# Shaping an antibody against a Leptospira protein

The target is ABC-three component system middle component 6 from Leptospira meyeri, possibly a single domain of it: MIMPSKVIKPKDSLVNIGHSIIQILITESRSIDELLEILQNGSLSIDLEKLYLTLNFLFQIDLIEIEDETQKIILKQPQI

The starting binder is an antibody Fv: VH: QVQLVQSGAEVKKPGSSVKVSCKASGGTLDYYEVSWVRQAPGQGLEWMGGIFPIVGVANYAQKFQGRVTITADESTSTAYMELSSLRSEDTAVYYCARLVLPGGFAAGYLGVWGQGTLVTVSS VL: AIRMTQSPSSVSASVGDRVTITCRASQGIGRFLAWYQQKPGRAPKLLISTASNLQSGVPSRFSGGGSGRGFTLTISSLQLEDFATYYCQQVITRRWTFGQGTKVEIK

Backbone model:
Amino acid sequence: MIMPSKVIKPKDSLVNIGHSIIQILITESRSIDELLEILQNGSLSIDLEKLYLTLNFLFQIDLIEIEDETQKIILKQPQI
Amino acid sequence: QVQLVQSGAEVKKPGSSVKVSCKASGGTLDYYEVSWVRQAPGQGLEWMGGIFPIVGVANYAQKFQGRVTITADESTSTAYMELSSLRSEDTAVYYCARLVLPGGFAAGYLGVWGQGTLVTVSS
Amino acid sequence: AIRMTQSPSSVSASVGDRVTITCRASQGIGRFLAWYQQKPGRAPKLLISTASNLQSGVPSRFSGGGSGRGFTLTISSLQLEDFATYYCQQVITRRWTFGQGTKVEIK
Repeated sequence: MIMPSKVIKPKDSLVNIGHSIIQILITESRSIDELLEILQNGSLSIDLEKLYLTLNFLFQIDLIEIEDETQKIILKQPQI
Repeated sequence: QVQLVQSGAEVKKPGSSVKVSCKASGGTLDYYEVSWVRQAPGQGLEWMGGIFPIVGVANYAQKFQGRVTITADESTSTAYMELSSLRSEDTAVYYCARLVLPGGFAAGYLGVWGQGTLVTVSS
Repeated sequence: AIRMTQSPSSVSASVGDRVTITCRASQGIGRFLAWYQQKPGRAPKLLISTASNLQSGVPSRFSGGGSGRGFTLTISSLQLEDFATYYCQQVITRRWTFGQGTKVEIK
């Protein structure tokens, strides 16, 4: 019998989604549609709005960038 | 339906500091970045910095680095901008603005604006 | 920092006129450009995101175009409520920068 899990606070959800995105991008750049599909298959309760908000956060802290020609999302190289 | 309500106008002396508040009404700030933008009389818009209130991560325009501090209180859905060592050229209307994500995740699309706070610096 | 330059600085026009405002970036910004409208004593209002995406509630007489370094905002048939100052903004880098503004005035 599967029991309901604890309610995840908004802060914890943002961090969990962000971590999952980084794990995906370590292996390969992805489009937004690819990220959404992978995350949803991974049992995260995520919609496009939350994905955009999380990507925006990662973009603003300089962890990801967008490749102009492909519009794929790229993990930026860690500092030094 | 989120609205941003800012603190009232202030008159300040040179060398002092000002702290402007920006409270979300009808929602929370949560995942959304809040930016501060100022406008001197008769001049254009100038981005000062922004913060992600949920994690407290702030970023500043180089021009204001060292004089501006942007903070947030997630529990009250309020962001703050403090500008120190005020000069007469800091006389401006100061706006807070919240990010919106219309069709993408690109940062800096400021879709929800506070009413503005006039800060006058005069001797 | 990415410099955003608008032209003209001002334009005098009559109701019904077609008005075109240009915004140029000092380096390529893709389509990461916003347009704002500001009336005196009011906060700016987001009109267009992603160079050409019209925001909800914005009249269809407004349109945006361009990519890379050159962008336009066009008002196909100017109305009284359109007399305002218009700003472009680049949103590709963390140092969000605005153009200096273009004032649209009654002729």

The site is largely helical, mixing hydrophobic residues such as Leu53, Phe57 and Phe59 with polar Asn56 and Gln60, beside a strand carrying Ile64 and Ile66. Antibody residues are marked heavy or light and numbered sequentially along each chain; unmarked residues are the target's. All structures and all verdicts on binding come from computation, not measurement.

## Round 1

Is this binder improved by heavy Val100 to Thr, heavy Leu101 to Pro and heavy Ala106 to Pro? It appears so: predicted binding rises greatly, and all three carry forward.

In CDR-H3, heavy Pro106 rests against Phe59 and Ile66, where alanine only grazed Asn56, and the heavy Gly104 backbone gains a hydrogen bond to Asn56. Heavy Pro101 gives up leucine's contacts with Tyr52 and Leu53, while heavy position 100 makes no lasting contact either way. The prolines may stiffen the loop favorably, though no change is isolated.

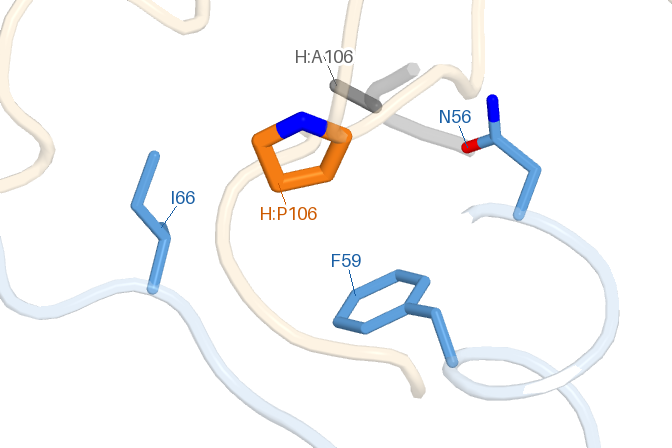
Heavy Ala106 to Pro beside Asn56, Phe59 and Ile66, with the old side chain gray, the new one orange and target residues blue. Only one of the repeated predictions is pictured each time, with dashes for its possible hydrogen bonds; some don't hold up in repeat predictions, and the text doesn't count them.

## Round 2

With heavy Pro102 to Val, light Val91 to Leu and light Arg94 to Tyr, is binding tighter or looser than in the running best? Much looser, by prediction.

Heavy Pro102 lay against Leu53, light Arg94 met Phe59 and Gln60, and light Val91 brushed Phe59. The variant cannot be placed reliably, so there are no new contacts to explain the loss.

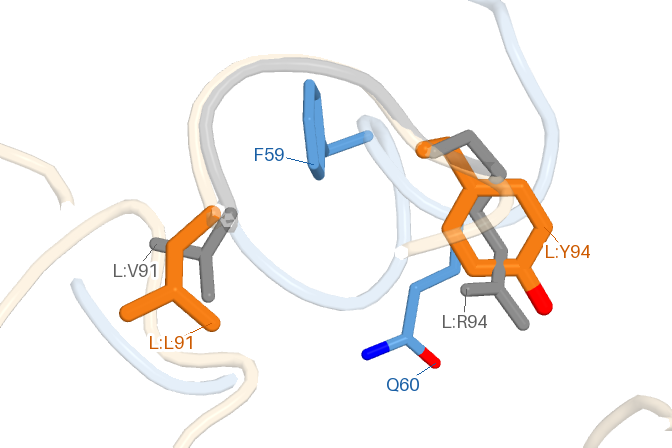
Light Arg94 to Tyr and light Val91 to Leu near Phe59 and Gln60.

## Round 3

Do heavy Glu33 to Leu and heavy Ala107 to Pro leave binding unchanged? No, predicted binding goes up, and both are kept.

Heavy Leu33 touches Gln60 as glutamate did, but without a charge to bury. Heavy Pro107, lacking an amide hydrogen, trades a backbone hydrogen bond to Asn56 for close contact with Asn56 and Phe59. Either could help, as could heavy Tyr32 gaining a hydrogen bond to Glu49.

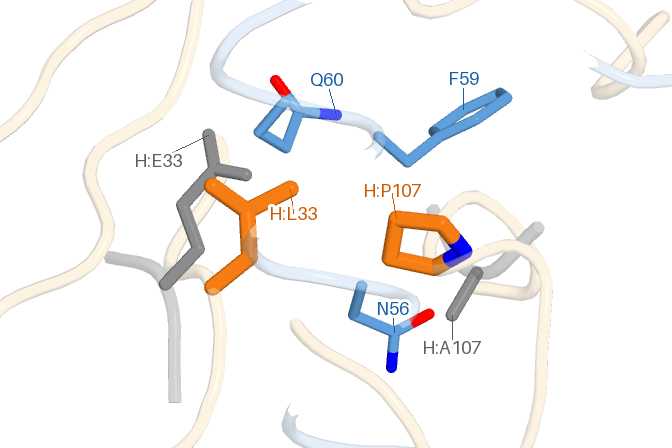
Heavy Ala107 to Pro and heavy Glu33 to Leu with Asn56, Phe59 and Gln60.

## Round 4

Would heavy Phe105 to Tyr, heavy Pro106 to Val and light Gly28 to Tyr make a stronger or weaker candidate? Far weaker, the prediction suggests.

Heavy Phe105 fills a pocket lined by Ile32, Tyr52, Leu55, Asn56, Phe59, Ile64, Ile66 and Ile73. Tyrosine keeps only Tyr52, perhaps because its hydroxyl suits this oily hollow poorly. Heavy Val106 reaches Leu55 and light Tyr28 hydrogen-bonds to Asp68, evidently without compensating.

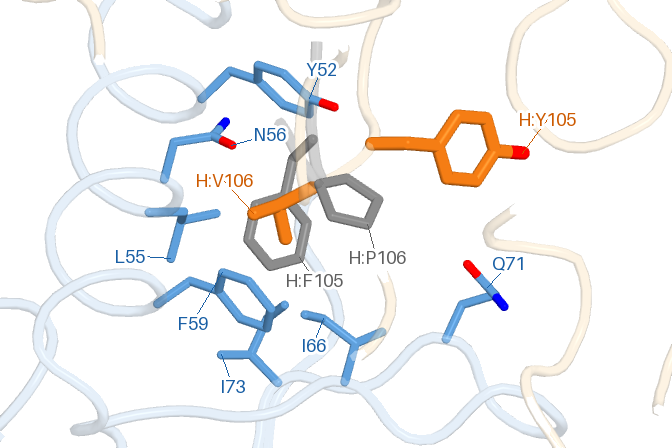
Heavy Phe105 to Tyr and heavy Pro106 to Val among Tyr52, Leu55, Phe59 and Ile66.

## Round 5

Is the binder improved by heavy Gly50 to Asn and heavy Phe52 to Ile? It appears so; modelled binding strengthens, and the pair joins the running best.

In CDR-H2, heavy Asn50 offers Gln60 a hydrogen bond that glycine did not. Heavy Ile52 keeps Phe57 and exchanges Asn56 for Gln60, which also bonds to the heavy Val57 backbone. Better pairing of the Gln60 amide plausibly contributes.

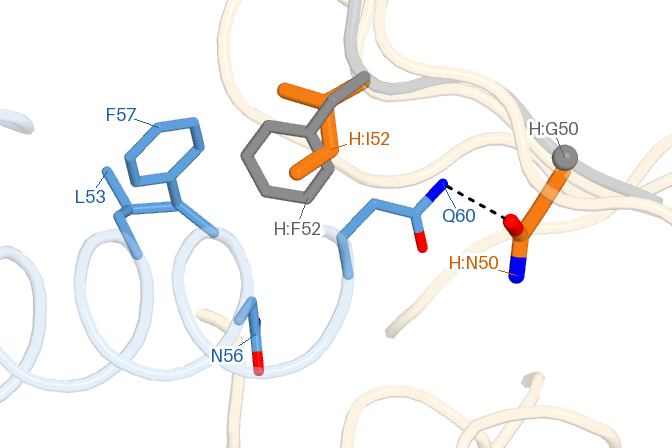
Heavy Phe52 to Ile and heavy Gly50 to Asn beside Asn56, Phe57 and Gln60.

## Round 6

Do heavy Val57 to Asn, light Gly30 to Lys and light Ile92 to Val give a tighter or looser hold? A far looser one is predicted.

Light Lys30 gains a salt bridge to Glu67. However, heavy Asn57 largely surrenders valine's hold on Gln60 and Ile61, and the shorter light Val92 leaves Ile66 and Asp68. The lost fit probably outweighs the charge pair.

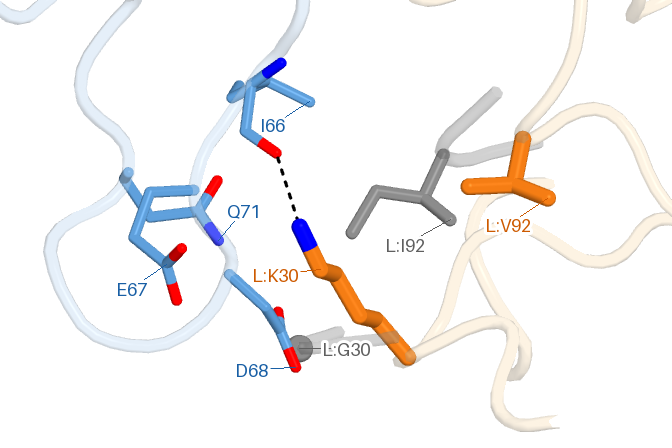
Light Gly30 to Lys and light Ile92 to Val near Ile66, Glu67 and Asp68.

## Round 7

Do heavy Ile54 to Val and heavy Phe105 to Ala leave binding unchanged? No, computed binding falls steeply.

Heavy Val54 keeps Pro10 and adds Lys11, but heavy Ala105 only skims Ile32 and Tyr52. The emptied pocket is the likelier cause, and hydrogen bonds to Asn56 and Gln60 also vanish.

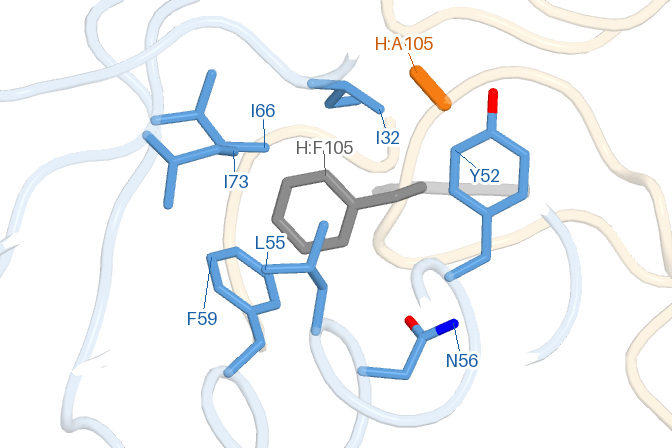
Heavy Phe105 to Ala among Ile32, Tyr52, Leu55 and Phe59.

## Round 8

Is the candidate stronger or weaker with heavy Asn59 to Gln, light Gly30 to Tyr and light Phe32 to Gln? Much weaker, in the model.

Heavy Gln59 moves closer to Gln60, light Tyr30 meets Asp68 and Gln71, and light Gln32 hydrogen-bonds to Gln71. Yet heavy Asn50 loses its bond to Gln60, and light Ile92 leaves Ile66. The new contacts may displace better ones.

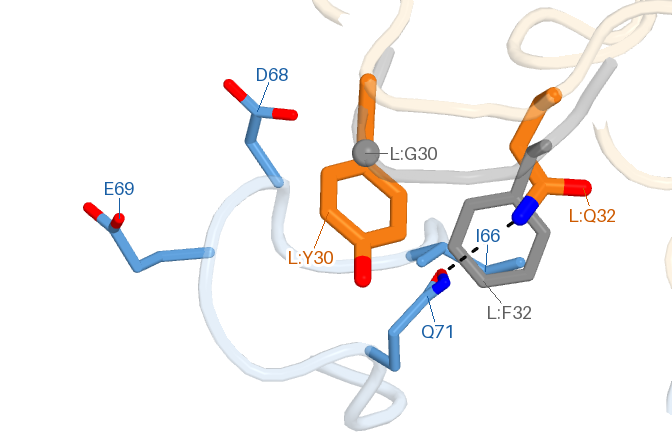
Light Gly30 to Tyr and light Phe32 to Gln beside Ile66, Asp68 and Gln71.

## Round 9

Do heavy Val57 to Tyr, heavy Leu99 to Asn and heavy Pro107 to His improve the binder? It appears not; predicted binding worsens sharply.

Heavy Tyr57 still touches Gln60 and Ile61 but loses the backbone hydrogen bond. Heavy His107 bonds to Asn56 while abandoning Phe59, and heavy Asn99 lacks even leucine's faint contact. Losing proline's rigidity and nonpolar surface may be costly.

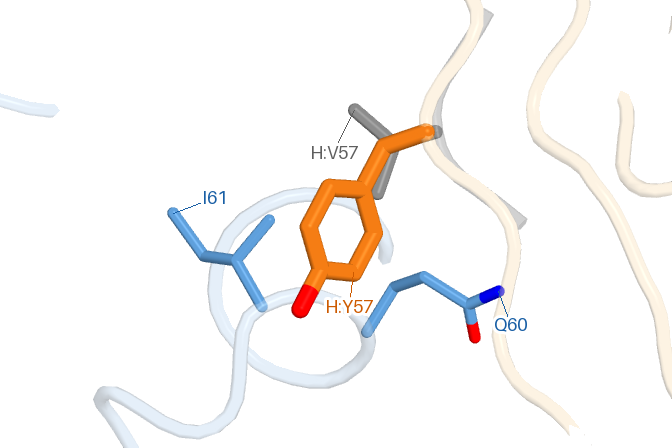
Heavy Val57 to Tyr beside Gln60 and Ile61.

## Round 10

Does a variant with heavy Val57 to Leu and light Ile92 to Pro bind more tightly or loosely? More loosely, as modelled.

Heavy Leu57 keeps valine's contacts and adds Phe57. Light Pro92 withdraws from Ile66 and Asp68, and heavy Gly104 loses its bond to Asn56, so the proline looks the likelier cause.

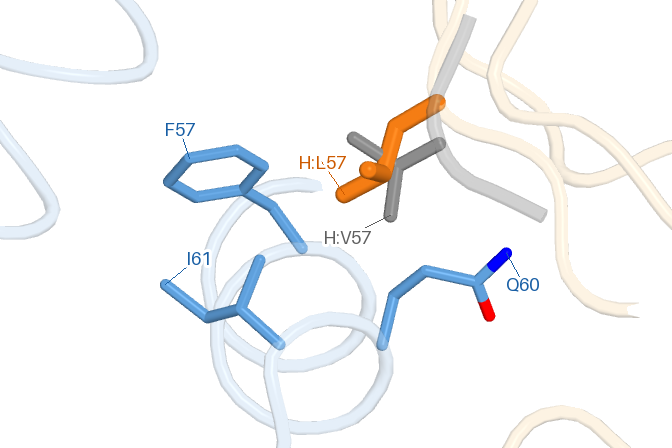
Heavy Val57 to Leu with Phe57, Gln60 and Ile61.

## Round 11

Is binding unchanged by heavy Leu33 to Asp, heavy Phe105 to Thr and light Arg94 to Leu? No, it is predicted to drop heavily.

No dependable arrangement emerges to show why. The changes remove the pocket-filling ring and light Arg94's salt bridge to Asp62, and put a charge where leucine brushed Gln60.

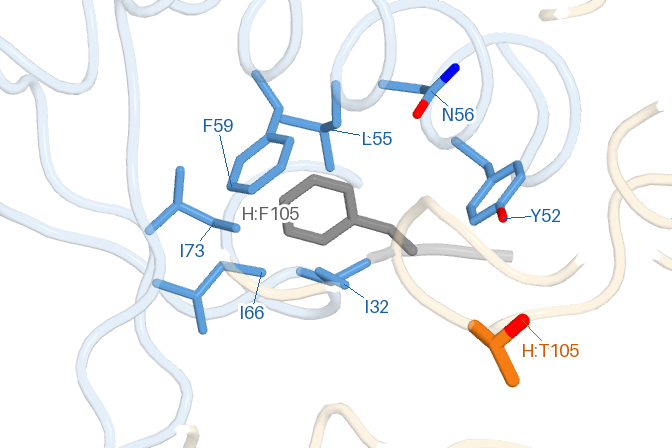
Heavy Phe105 to Thr among Ile32, Tyr52, Leu55 and Phe59.

## Round 12

Would heavy Pro102 to Ile and light Ile29 to Asp yield a stronger or weaker candidate? Weaker, by computation.

Heavy position 102 swaps a glancing contact with Glu49 for one with Tyr52, and light position 29 still grazes Asp68. These contacts explain little; altered loop shape or repulsion between the aspartates is possible.

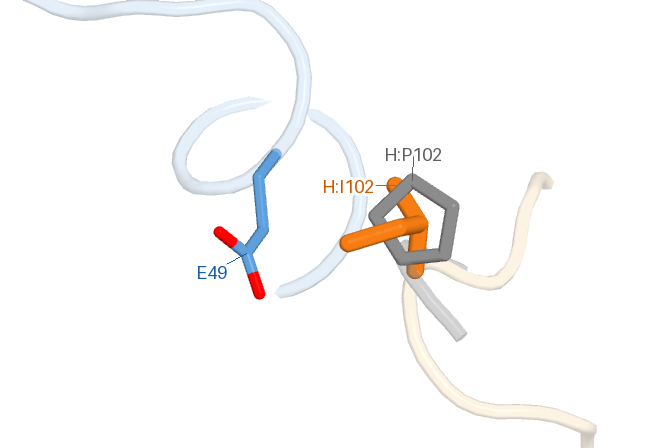
Heavy Pro102 to Ile near Glu49.

## Round 13

Is the binder improved by heavy Phe105 to Ser and heavy Pro106 to Lys? It appears not; expected binding is far worse.

The variant's position is too uncertain to read contacts from. A small polar residue and a charged one are presumably poor substitutes for the rings that filled the pocket and covered Phe59 and Ile66.

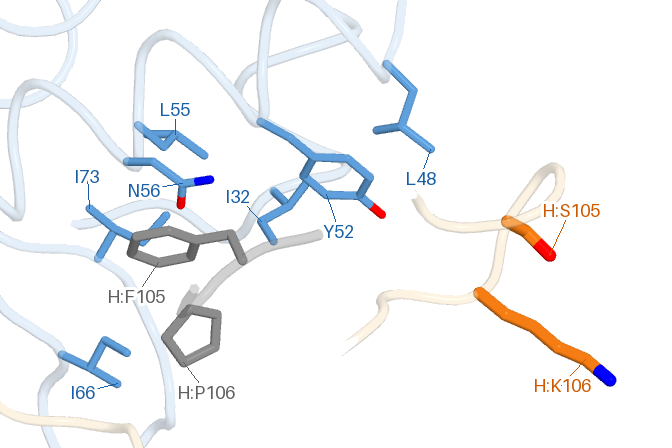
Heavy Phe105 to Ser and heavy Pro106 to Lys, laid onto the earlier design's pose near Tyr52, Leu55 and Ile66.

## Round 14

Do heavy Val57 to Ile and heavy Asn59 to Val tighten or loosen binding? Neither; the variant is predicted to bind about as well, and the running best stays.

Heavy Ile57, branched like valine, preserves the Ile61 contact and backbone bond to Gln60. Heavy Val59 leans on Gln60. Heavy Asn50 loses its bond there while light Arg94 gains one to the Gln60 backbone, perhaps an even trade.

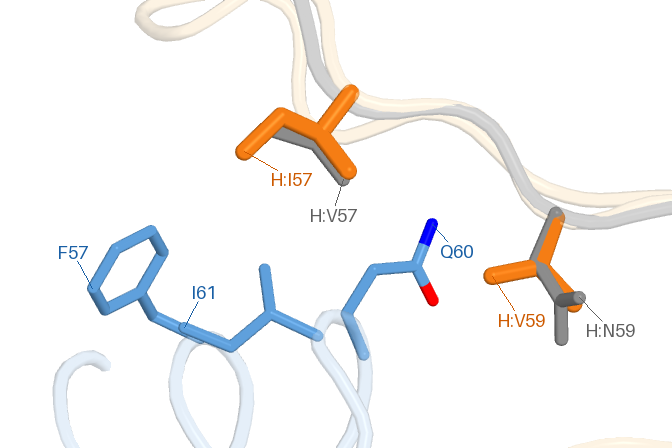
Heavy Val57 to Ile and heavy Asn59 to Val beside Phe57, Gln60 and Ile61.

## Round 15

Do heavy Ile54 to Leu and heavy Pro107 to Leu leave binding unchanged? No, modelled binding goes far down.

Heavy Leu54 retains Pro10 and adds Lys11. Heavy Leu107 gains a backbone bond to Asn56 but loses Phe59, and light Ile92 leaves Ile66. As in round 9, proline's shape may matter more than that bond.

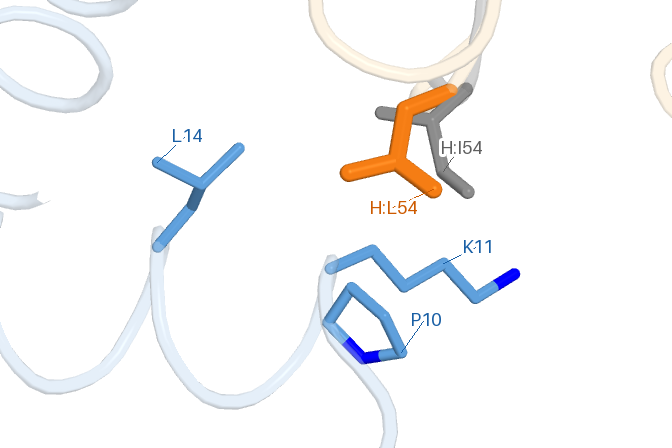
Heavy Ile54 to Leu near Pro10, Lys11 and Leu14.

## Round 16

Is a variant with heavy Tyr31 to Glu and heavy Phe105 to Thr stronger or weaker? Weaker, the model indicates.

Heavy Thr105 merely brushes Tyr52. Heavy Glu31 gives up Pro10 and Leu14 but forms a salt bridge with Lys50. That bridge, or heavy Pro106 reaching Leu55, might soften the cost of vacating the pocket.

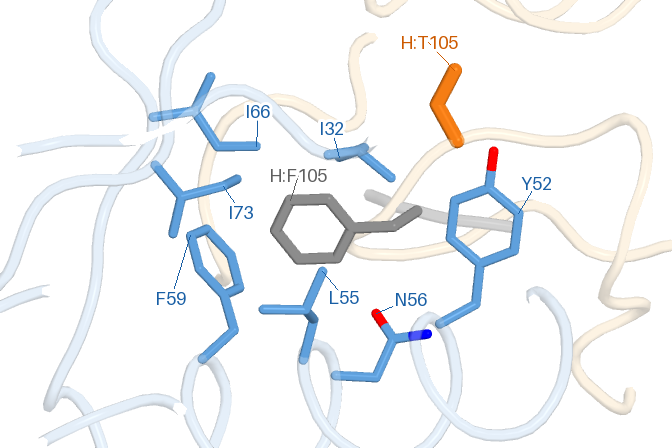
Heavy Phe105 to Thr with Tyr52, Leu55, Phe59 and Ile66.

## Round 17

Is the binder improved by heavy Ile52 to Phe and light Arg31 to Lys? It appears not; predicted binding is about the same, and neither is kept.

Heavy Phe52 holds Phe57 and trades Gln60 for Leu53 and Asn56, while light Lys31 draws back from Gln71. Either hydrophobic residue seems acceptable at heavy position 52, hinting that heavy Asn50 mattered more in round 5.

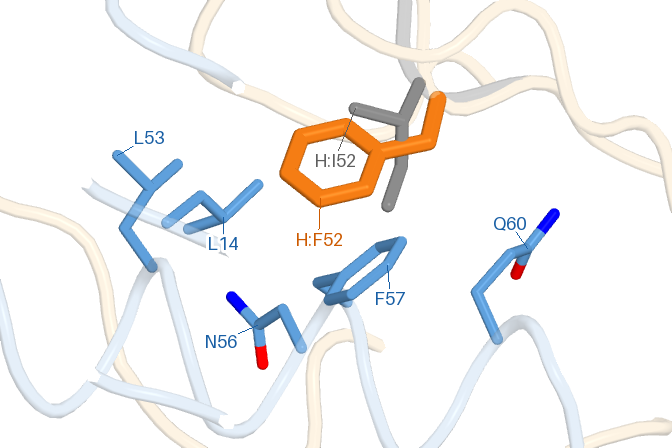
Heavy Ile52 to Phe among Leu53, Asn56, Phe57 and Gln60.

## What does this target want?

The best design combines rounds 1, 3 and 5, and is predicted to bind far better than the start: VH: QVQLVQSGAEVKKPGSSVKVSCKASGGTLDYYLVSWVRQAPGQGLEWMGNIIPIVGVANYAQKFQGRVTITADESTSTAYMELSSLRSEDTAVYYCARLTPPGGFPPGYLGVWGQGTLVTVSS VL: AIRMTQSPSSVSASVGDRVTITCRASQGIGRFLAWYQQKPGRAPKLLISTASNLQSGVPSRFSGGGSGRGFTLTISSLQLEDFATYYCQQVITRRWTFGQGTKVEIK

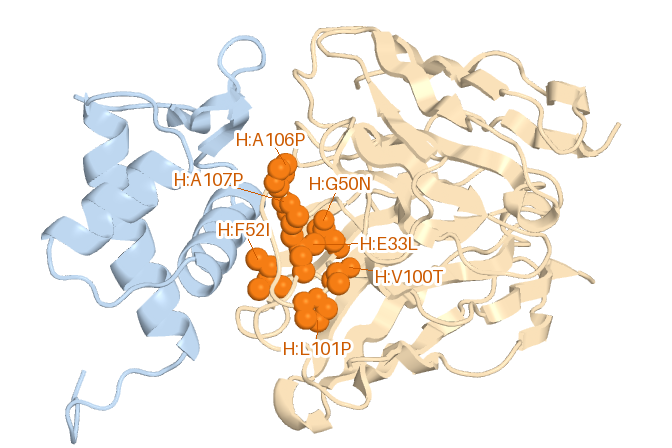
The final complex, with the target pale blue, the binder pale orange and side chains that differ from the start as orange spheres.

The predictions favor phenylalanine at heavy position 105, filling the hydrophobic pocket, followed by heavy Pro106 and heavy Pro107 against Phe59, with the heavy Gly104 backbone bonded to Asn56. They favor hydrogen-bond partners for Gln60, such as heavy Asn50, a hydrophobic residue at heavy position 52, and valine or isoleucine at heavy position 57. Around this core, heavy Tyr31 covers Pro10 and Leu14, light Phe32 and light Ile92 cover Ile66, and light Arg94 pairs with Asp62.

They disfavor smaller or hydroxyl-bearing replacements for heavy Phe105, removing the CDR-H3 prolines, and trading snug nonpolar contact for polar bonds at the rim. Because changes always come in groups, each single-residue preference remains an inference.